Sixteen-Free

A nanobody against a DUF3297 family protein

The target is a small DUF3297 family protein from Comamonadaceae, and the sequence used may represent just one domain. Its binding site is made mostly of loops, with short pieces of helix and strand, and mixes charged side chains with hydrophobic ones.

The target sequence: MSESNATRPALPDHLSIDPRSPHHVAAVFEHDIGIRFNGKERSDVEEYCVSEGWIKVPAGKTVDRKGRPLLLKLKGQVEAFYR

The starting binder, a 126-residue nanobody: QVQLQESGGGLVQAGGSLRLSCAASGNIFKFFNMGWYRQAPGKERELVASITRDGETNYADSVKGRFTISRDNAKNTVYLQMNSLKPEDTAVYYCAAVVGSRADPGGMDEEDVVYWGQGTQVTVSS

Predicted complex (target, then binder):
Amino acid sequence: MSESNATRPALPDHLSIDPRSPHHVAAVFEHDIGIRFNGKERSDVEEYCVSEGWIKVPAGKTVDRKGRPLLLKLKGQVEAFYR
Amino acid sequence: QVQLQESGGGLVQAGGSLRLSCAASGNIFKFFNMGWYRQAPGKERELVASITRDGETNYADSVKGRFTISRDNAKNTVYLQMNSLKPEDTAVYYCAAVVGSRADPGGMDEEDVVYWGQGTQVTVSS
């Protein structure tokens, strides 16, 4: 039985789900991550920054001229946590 | 770190059916647009079907009406139901993922794929 190093990496101040982003930290995504925005948990956060106080989320059904969903940057209090 | 693992391939007679599955590791599957590509020997890999994280689907003309892509986010799995199989459907089928909502409604650009499965062989005999 390998006891993997059970310590989870500290959640970064700035994190993106996009593996091409310089803010992508693959190790954290091996764990279940929650994001609260202004005290309410959201499940659609694609990128956050705690110190700058924002999240990026899909704009619902709003799309650009090529039909791709737009991302909204929402300013507010951000808390990231492991479940 | 995310790994995609296909299953469900095999040998089937023309007119038959197969269901492919692709399971994703990790905890960000809900953010992926998923697709199935196939590559026959000596041919270029082609997109067969795609499904966005919101469940919108797109299909190659050659498979419309015969193939159905679906996903189960609770199981981190995408499926390809293949009906009315023809010998020309013979290929290695690959599961592919694009992160976020970047896939266009008309398809899934191969250059945007960030994770590939190892492939599963589908062989349709006449």

Every structure and every shift in binding described here was computed, with no measurement to confirm it. Numbering runs sequentially along each chain instead of following an antibody scheme.

At the start, the binder's CDR1 loop lay against the target's I17, F29 and D44 to E46. In CDR2, R53 formed a salt bridge with target E46, while CDR3 reached the target's I17 to R20 and G67 to P69. A script chose the swaps, always applying them to the binder in the best design so far.

Round 1 tried G26Q+V99K. G26 only grazed the target's F29, while V99 rested on its I17, D18 and P19. Computed binding went down, and the model could not place the binder reliably. A long, charged lysine may fit poorly where valine met a partly hydrophobic surface, but the two swaps cannot be separated.

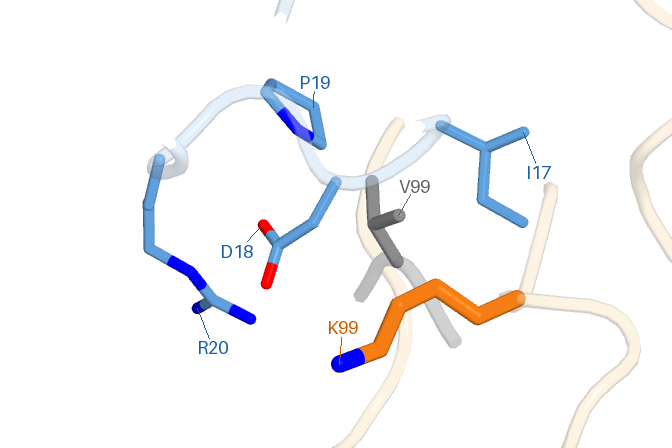
V99K beside target residues I17 to R20, with the old side chain in gray, the new one in orange and the target's residues in blue. Here and below, any dashes link polar atoms that lie close in one sampled model; the text counts only contacts that most of the models share.

In round 2, R53A+S101Y changed the arginine that paired with target E46 and leaned on P58, along with a serine lying against target P69. Computed binding fell, again with no dependable pose. Losing the salt bridge, adding a bulky ring, or both could have been responsible.

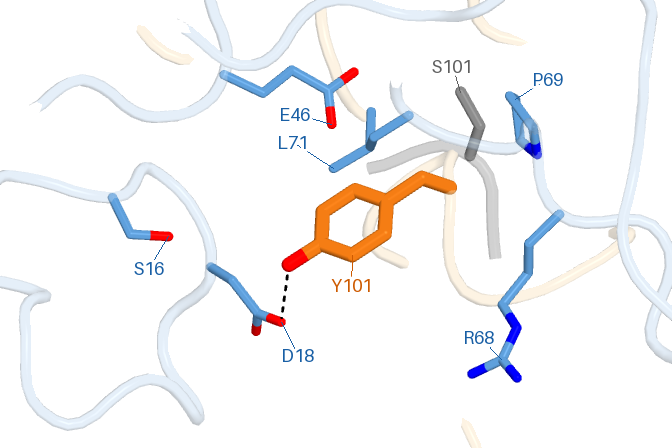
S101Y among target residues including D18, E46, P69 and L71.

Round 3 made S101L alone, replacing the same serine next to target P69. This lowered computed binding and left the binder's placement uncertain. Together with the tyrosine result, it suggests that the position has little room for a large side chain.

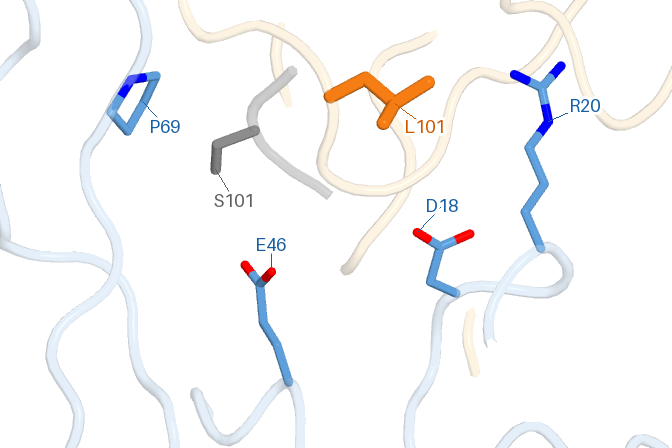
S101L laid onto the earlier design's pose, near target D18, R20, E46 and P69.

Round 4 tested N27Y in CDR1. The asparagine made a backbone-to-backbone hydrogen bond with target F29 and touched H31 and D32. Computed binding went up, and this became the best design so far. The binder shifted, setting the tyrosine against the target's I33, I35 and S43, with hydrogen bonds to D32 and the backbone of V45. Covering two isoleucines with a ring plausibly outweighed the packing lost at binder F31, S101 and V114.

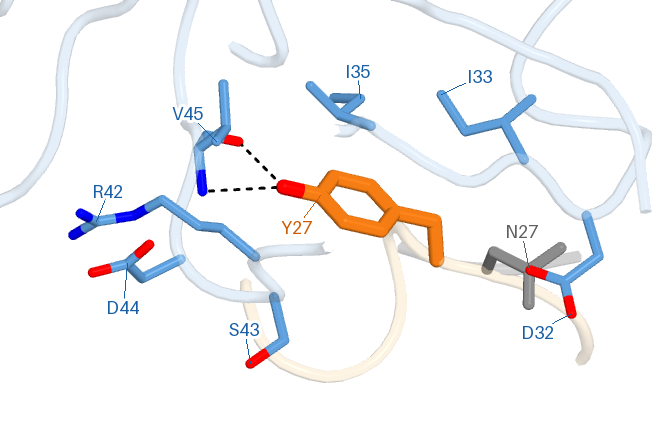
N27Y with the old binder laid onto the new pose, near target D32, I33, I35, S43 and V45.

Round 5 brought R53Y+R102Q. In the shifted pose both arginines formed salt bridges with target E46, and R102 also lay against P58 and P69. Computed binding stayed about level, so the swaps were not kept. Y53 settled on target P69 and Q102 on D18, while binder S101 gained a hydrogen bond to E46. These contacts may have made up for the missing salt bridges.

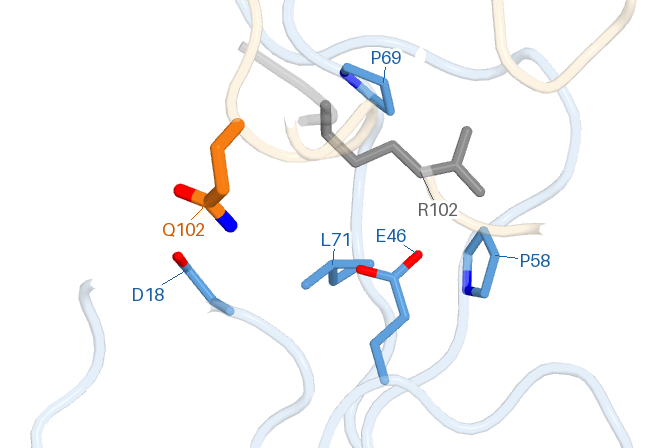
R102Q with target D18, E46, P58, P69 and L71.

For round 6, I28T+R102K altered an isoleucine resting on target I17 and F29, plus the arginine at target E46, P58 and P69. The result was a drop in computed binding. T28 kept both neighbours, whereas K102 gave up the salt bridge and made a backbone hydrogen bond with target G67. A more polar residue on the hydrophobic patch may have been costly, though neither swap was tested alone.

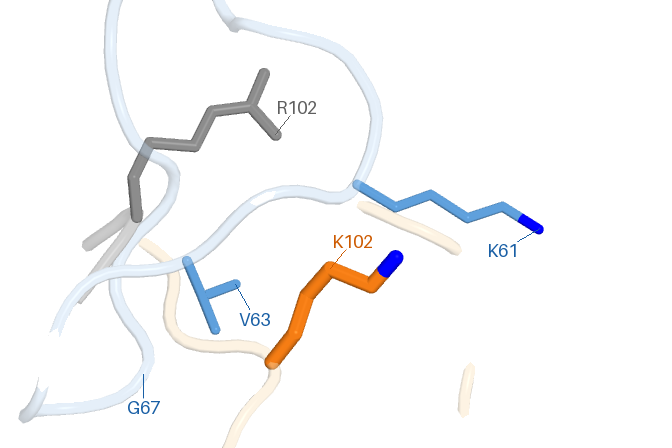
R102K with the old binder laid onto the new pose, near target K61, V63 and G67.

Round 7 was Y27G, at the tyrosine that covered target I33, I35 and S43 and bonded to D32 and V45. Computed binding went down sharply, and no trustworthy pose emerged. Glycine removes the entire side chain and makes the backbone more flexible, either of which could unsettle CDR1.

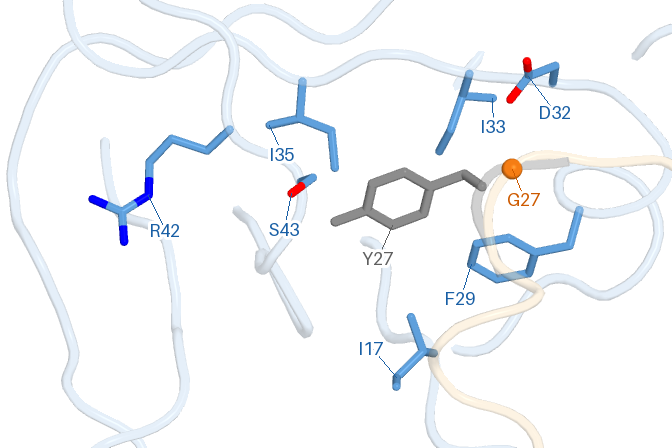
Y27G laid onto the earlier design's pose, near target residues including D32, I33, I35 and S43.

G26V+R102S followed in round 8. The glycine brushed target D32, and the arginine still held target E46, P58 and P69. Computed binding declined. V26 found no lasting partner, and S102 only skimmed the target's K61, G67 and P69. The pair seems to have surrendered contacts without supplying useful replacements.

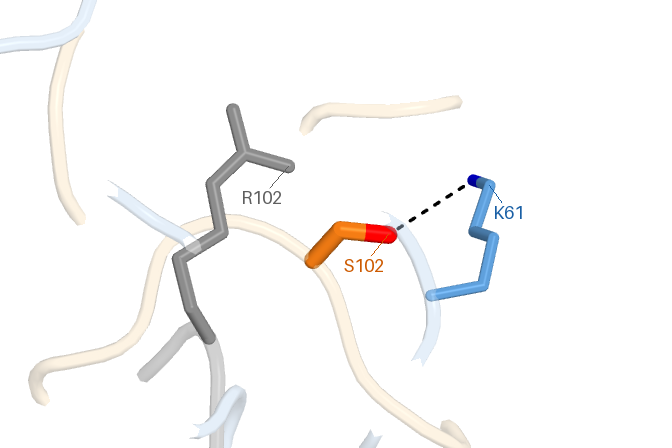
R102S with the old binder laid onto the new pose, near target K61.

Round 9 combined I28F+A103Y. I28 sat on the target's I17 and F29, while A103 had no consistent contact. Down went computed binding, even though F28 kept both partners and reached target I33 as well. Y103 stayed off the target. The contacts do not explain this loss.

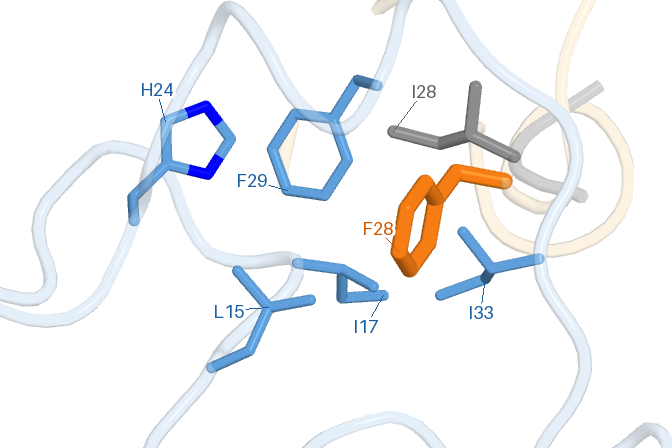
I28F among target L15, I17, H24, F29 and I33.

Round 10 paired I28A+F31W. Both old residues touched target I17, with I28 also on F29 and F31 on D44 and E46. Computed binding decreased. The binder moved, A28 scarcely reached target F29, and W31 lay on I17 and F29 instead of the acidic residues. Binder Y27 lost its hold on target D32 and I33, so changing the two sizes probably disturbed the fit of the whole loop.

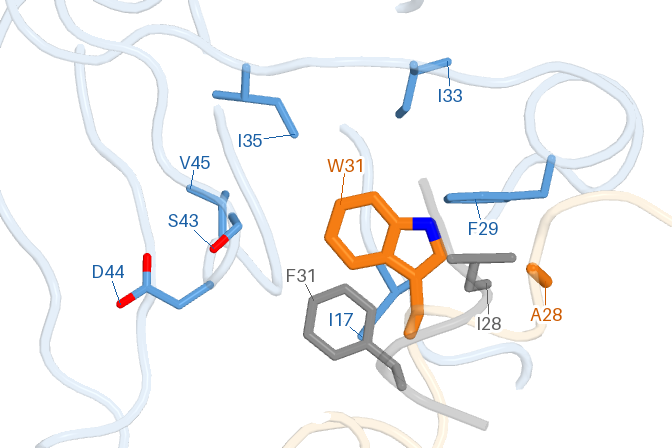
I28A+F31W near target residues including I17, F29, I33 and D44.

In round 11, D54Y+D104P replaced two aspartates, neither in steady contact with the target. Computed binding rose, and both swaps were carried forward. Y54 lightly touched target P58 and G60, and P104 made no stable contact. Elsewhere, binder Y27 gained target I17, F31 regained V45, and S101 bonded to E46. The benefit may have been indirect, from less negative charge near an acidic patch or from proline stiffening CDR3.

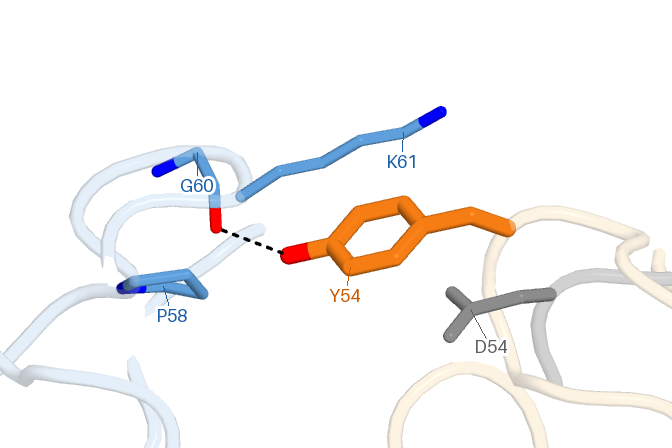
D54Y beside target P58, G60 and K61.

Round 12 applied R53Y+Y54F+G100K. R53 was paired with target E46, Y54 grazed P58 and G60, and G100 grazed P69. There was a large fall in computed binding. Y53 moved onto target P69, F54 had no steady contact, and K100 formed its own salt bridge to E46. Binder S101 lost its bond to that glutamate, and E111 lost its bond to target R20. A replacement charge pair was apparently not enough, although no single swap can be blamed.

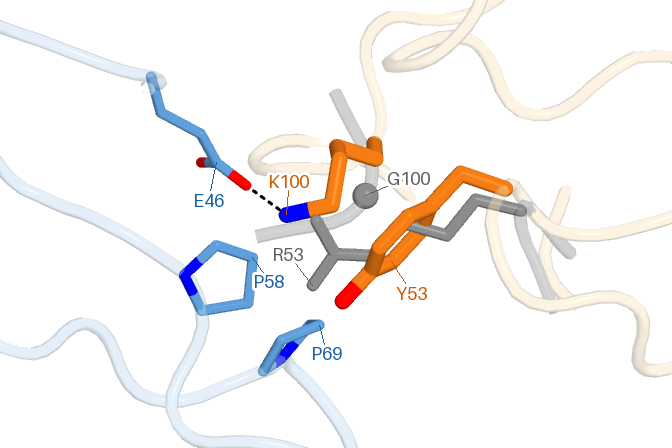
R53Y+G100K with target E46, P58 and P69.

Round 13 tried Y54D+V114I, changing the tyrosine at the edge of target P58 and G60 and a valine lying on target P19 and R20. Computed binding dropped steeply. D54 made no lasting contact, I114 kept only P19, and binder E111 again lost its bond to target R20. This fits an aspartate being unfavourable at 54, but the larger side chain at 114 could also have displaced CDR3.

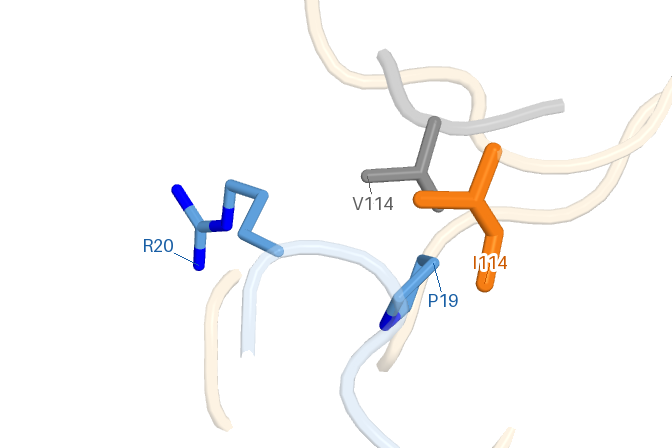
V114I next to target P19 and R20.

Round 14 made G100A+R102K+P105V. All three old residues were by then only in slight contact with the target: G100 with P69, R102 with D18, and P105 with K66 and G67. Computed binding went up, making this the best design so far. A100 still just brushed P69, K102 packed against D18, and V105 rested on P69 while forming a backbone hydrogen bond with G67. Unlike proline, valine has a backbone NH to donate, which may have helped. R102K had also been in the losing pair of round 6, so its value may depend on its surroundings.

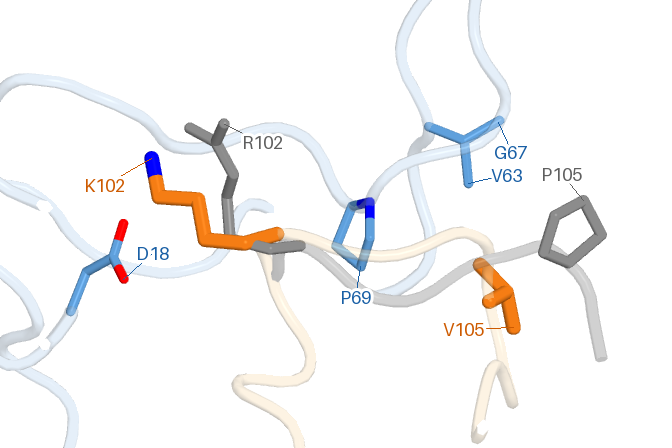
P105V+R102K with the old binder laid onto the new pose, near target D18, V63, G67 and P69.

Round 15 tested I28L+D112E. The isoleucine lay on target I17 and F29, and the aspartate was barely within reach of target R20. Computed binding slipped back. L28 kept the same partners and E112 gained a salt bridge with R20, but binder E111 lost its backbone bond there and V105 left target P69. The new charge pair may have come at the expense of CDR3's fit.

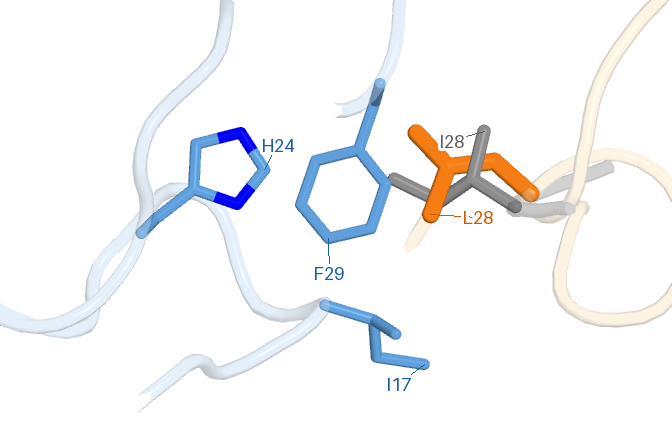
I28L with target I17, H24 and F29.

Round 16 introduced Y27F+M34L. The tyrosine covered target I17, I33 and I35 and bonded to the backbone of V45, while M34 had no steady contact. Computed binding increased, and both swaps were kept. Surprisingly, F27 only grazed target F29, and L34 did not engage the target. The gains appeared in CDR3, where V99 met target D18, V105 reached V63, and D112 formed a salt bridge with R68. The swaps may have reseated the binder, but their own contacts do not account for the improvement.

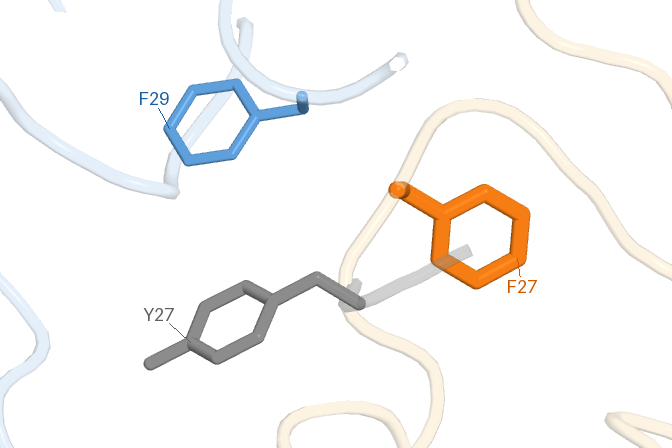
Y27F with the old binder laid onto the new pose, near target F29.

That design was the best overall, with a confidently modelled interface and predicted binding far above the start. It carried N27F+M34L+D54Y+G100A+R102K+D104P+P105V.

Its sequence: QVQLQESGGGLVQAGGSLRLSCAASGFIFKFFNLGWYRQAPGKERELVASITRYGETNYADSVKGRFTISRDNAKNTVYLQMNSLKPEDTAVYYCAAVVASKAPVGGMDEEDVVYWGQGTQVTVSS

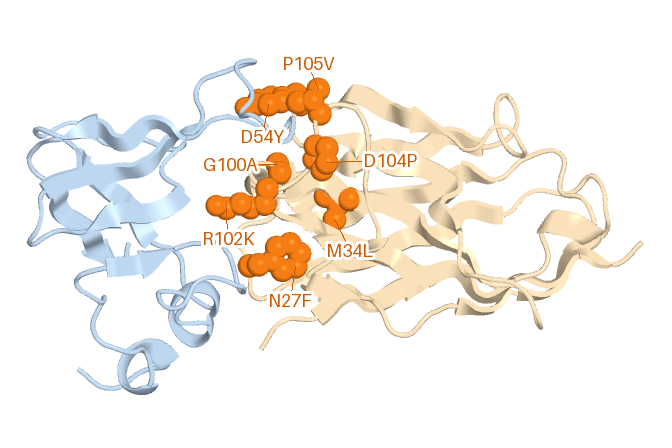
The whole final complex, with the target pale blue, the binder pale orange and side chains that differ from the start as orange spheres.

For this target, the predictions favor a hydrophobic CDR1, with I28 against target F29 and F31 across target I17, D44 and E46. They favor an aromatic residue at binder position 27, although its direct contacts varied. Target E46 is met by the binder's positive R53 and small, polar S101. In CDR3, V99 and K102 lie on target D18, P104 on R68, and V105 on V63 and P69 with a backbone bond to G67. The acidic D112 pairs with target R68, while E111 and V113 make backbone hydrogen bonds to target R20, and V114 and Y115 cover P19.

On the binder, the predictions argue most directly against glycine at 27 and a bulky residue at 101. Replacing I28 or restoring aspartate at 54 also fared badly, though always alongside another swap. New salt bridges did not raise computed binding in the designs where they came with the loss of existing CDR3 hydrogen bonds.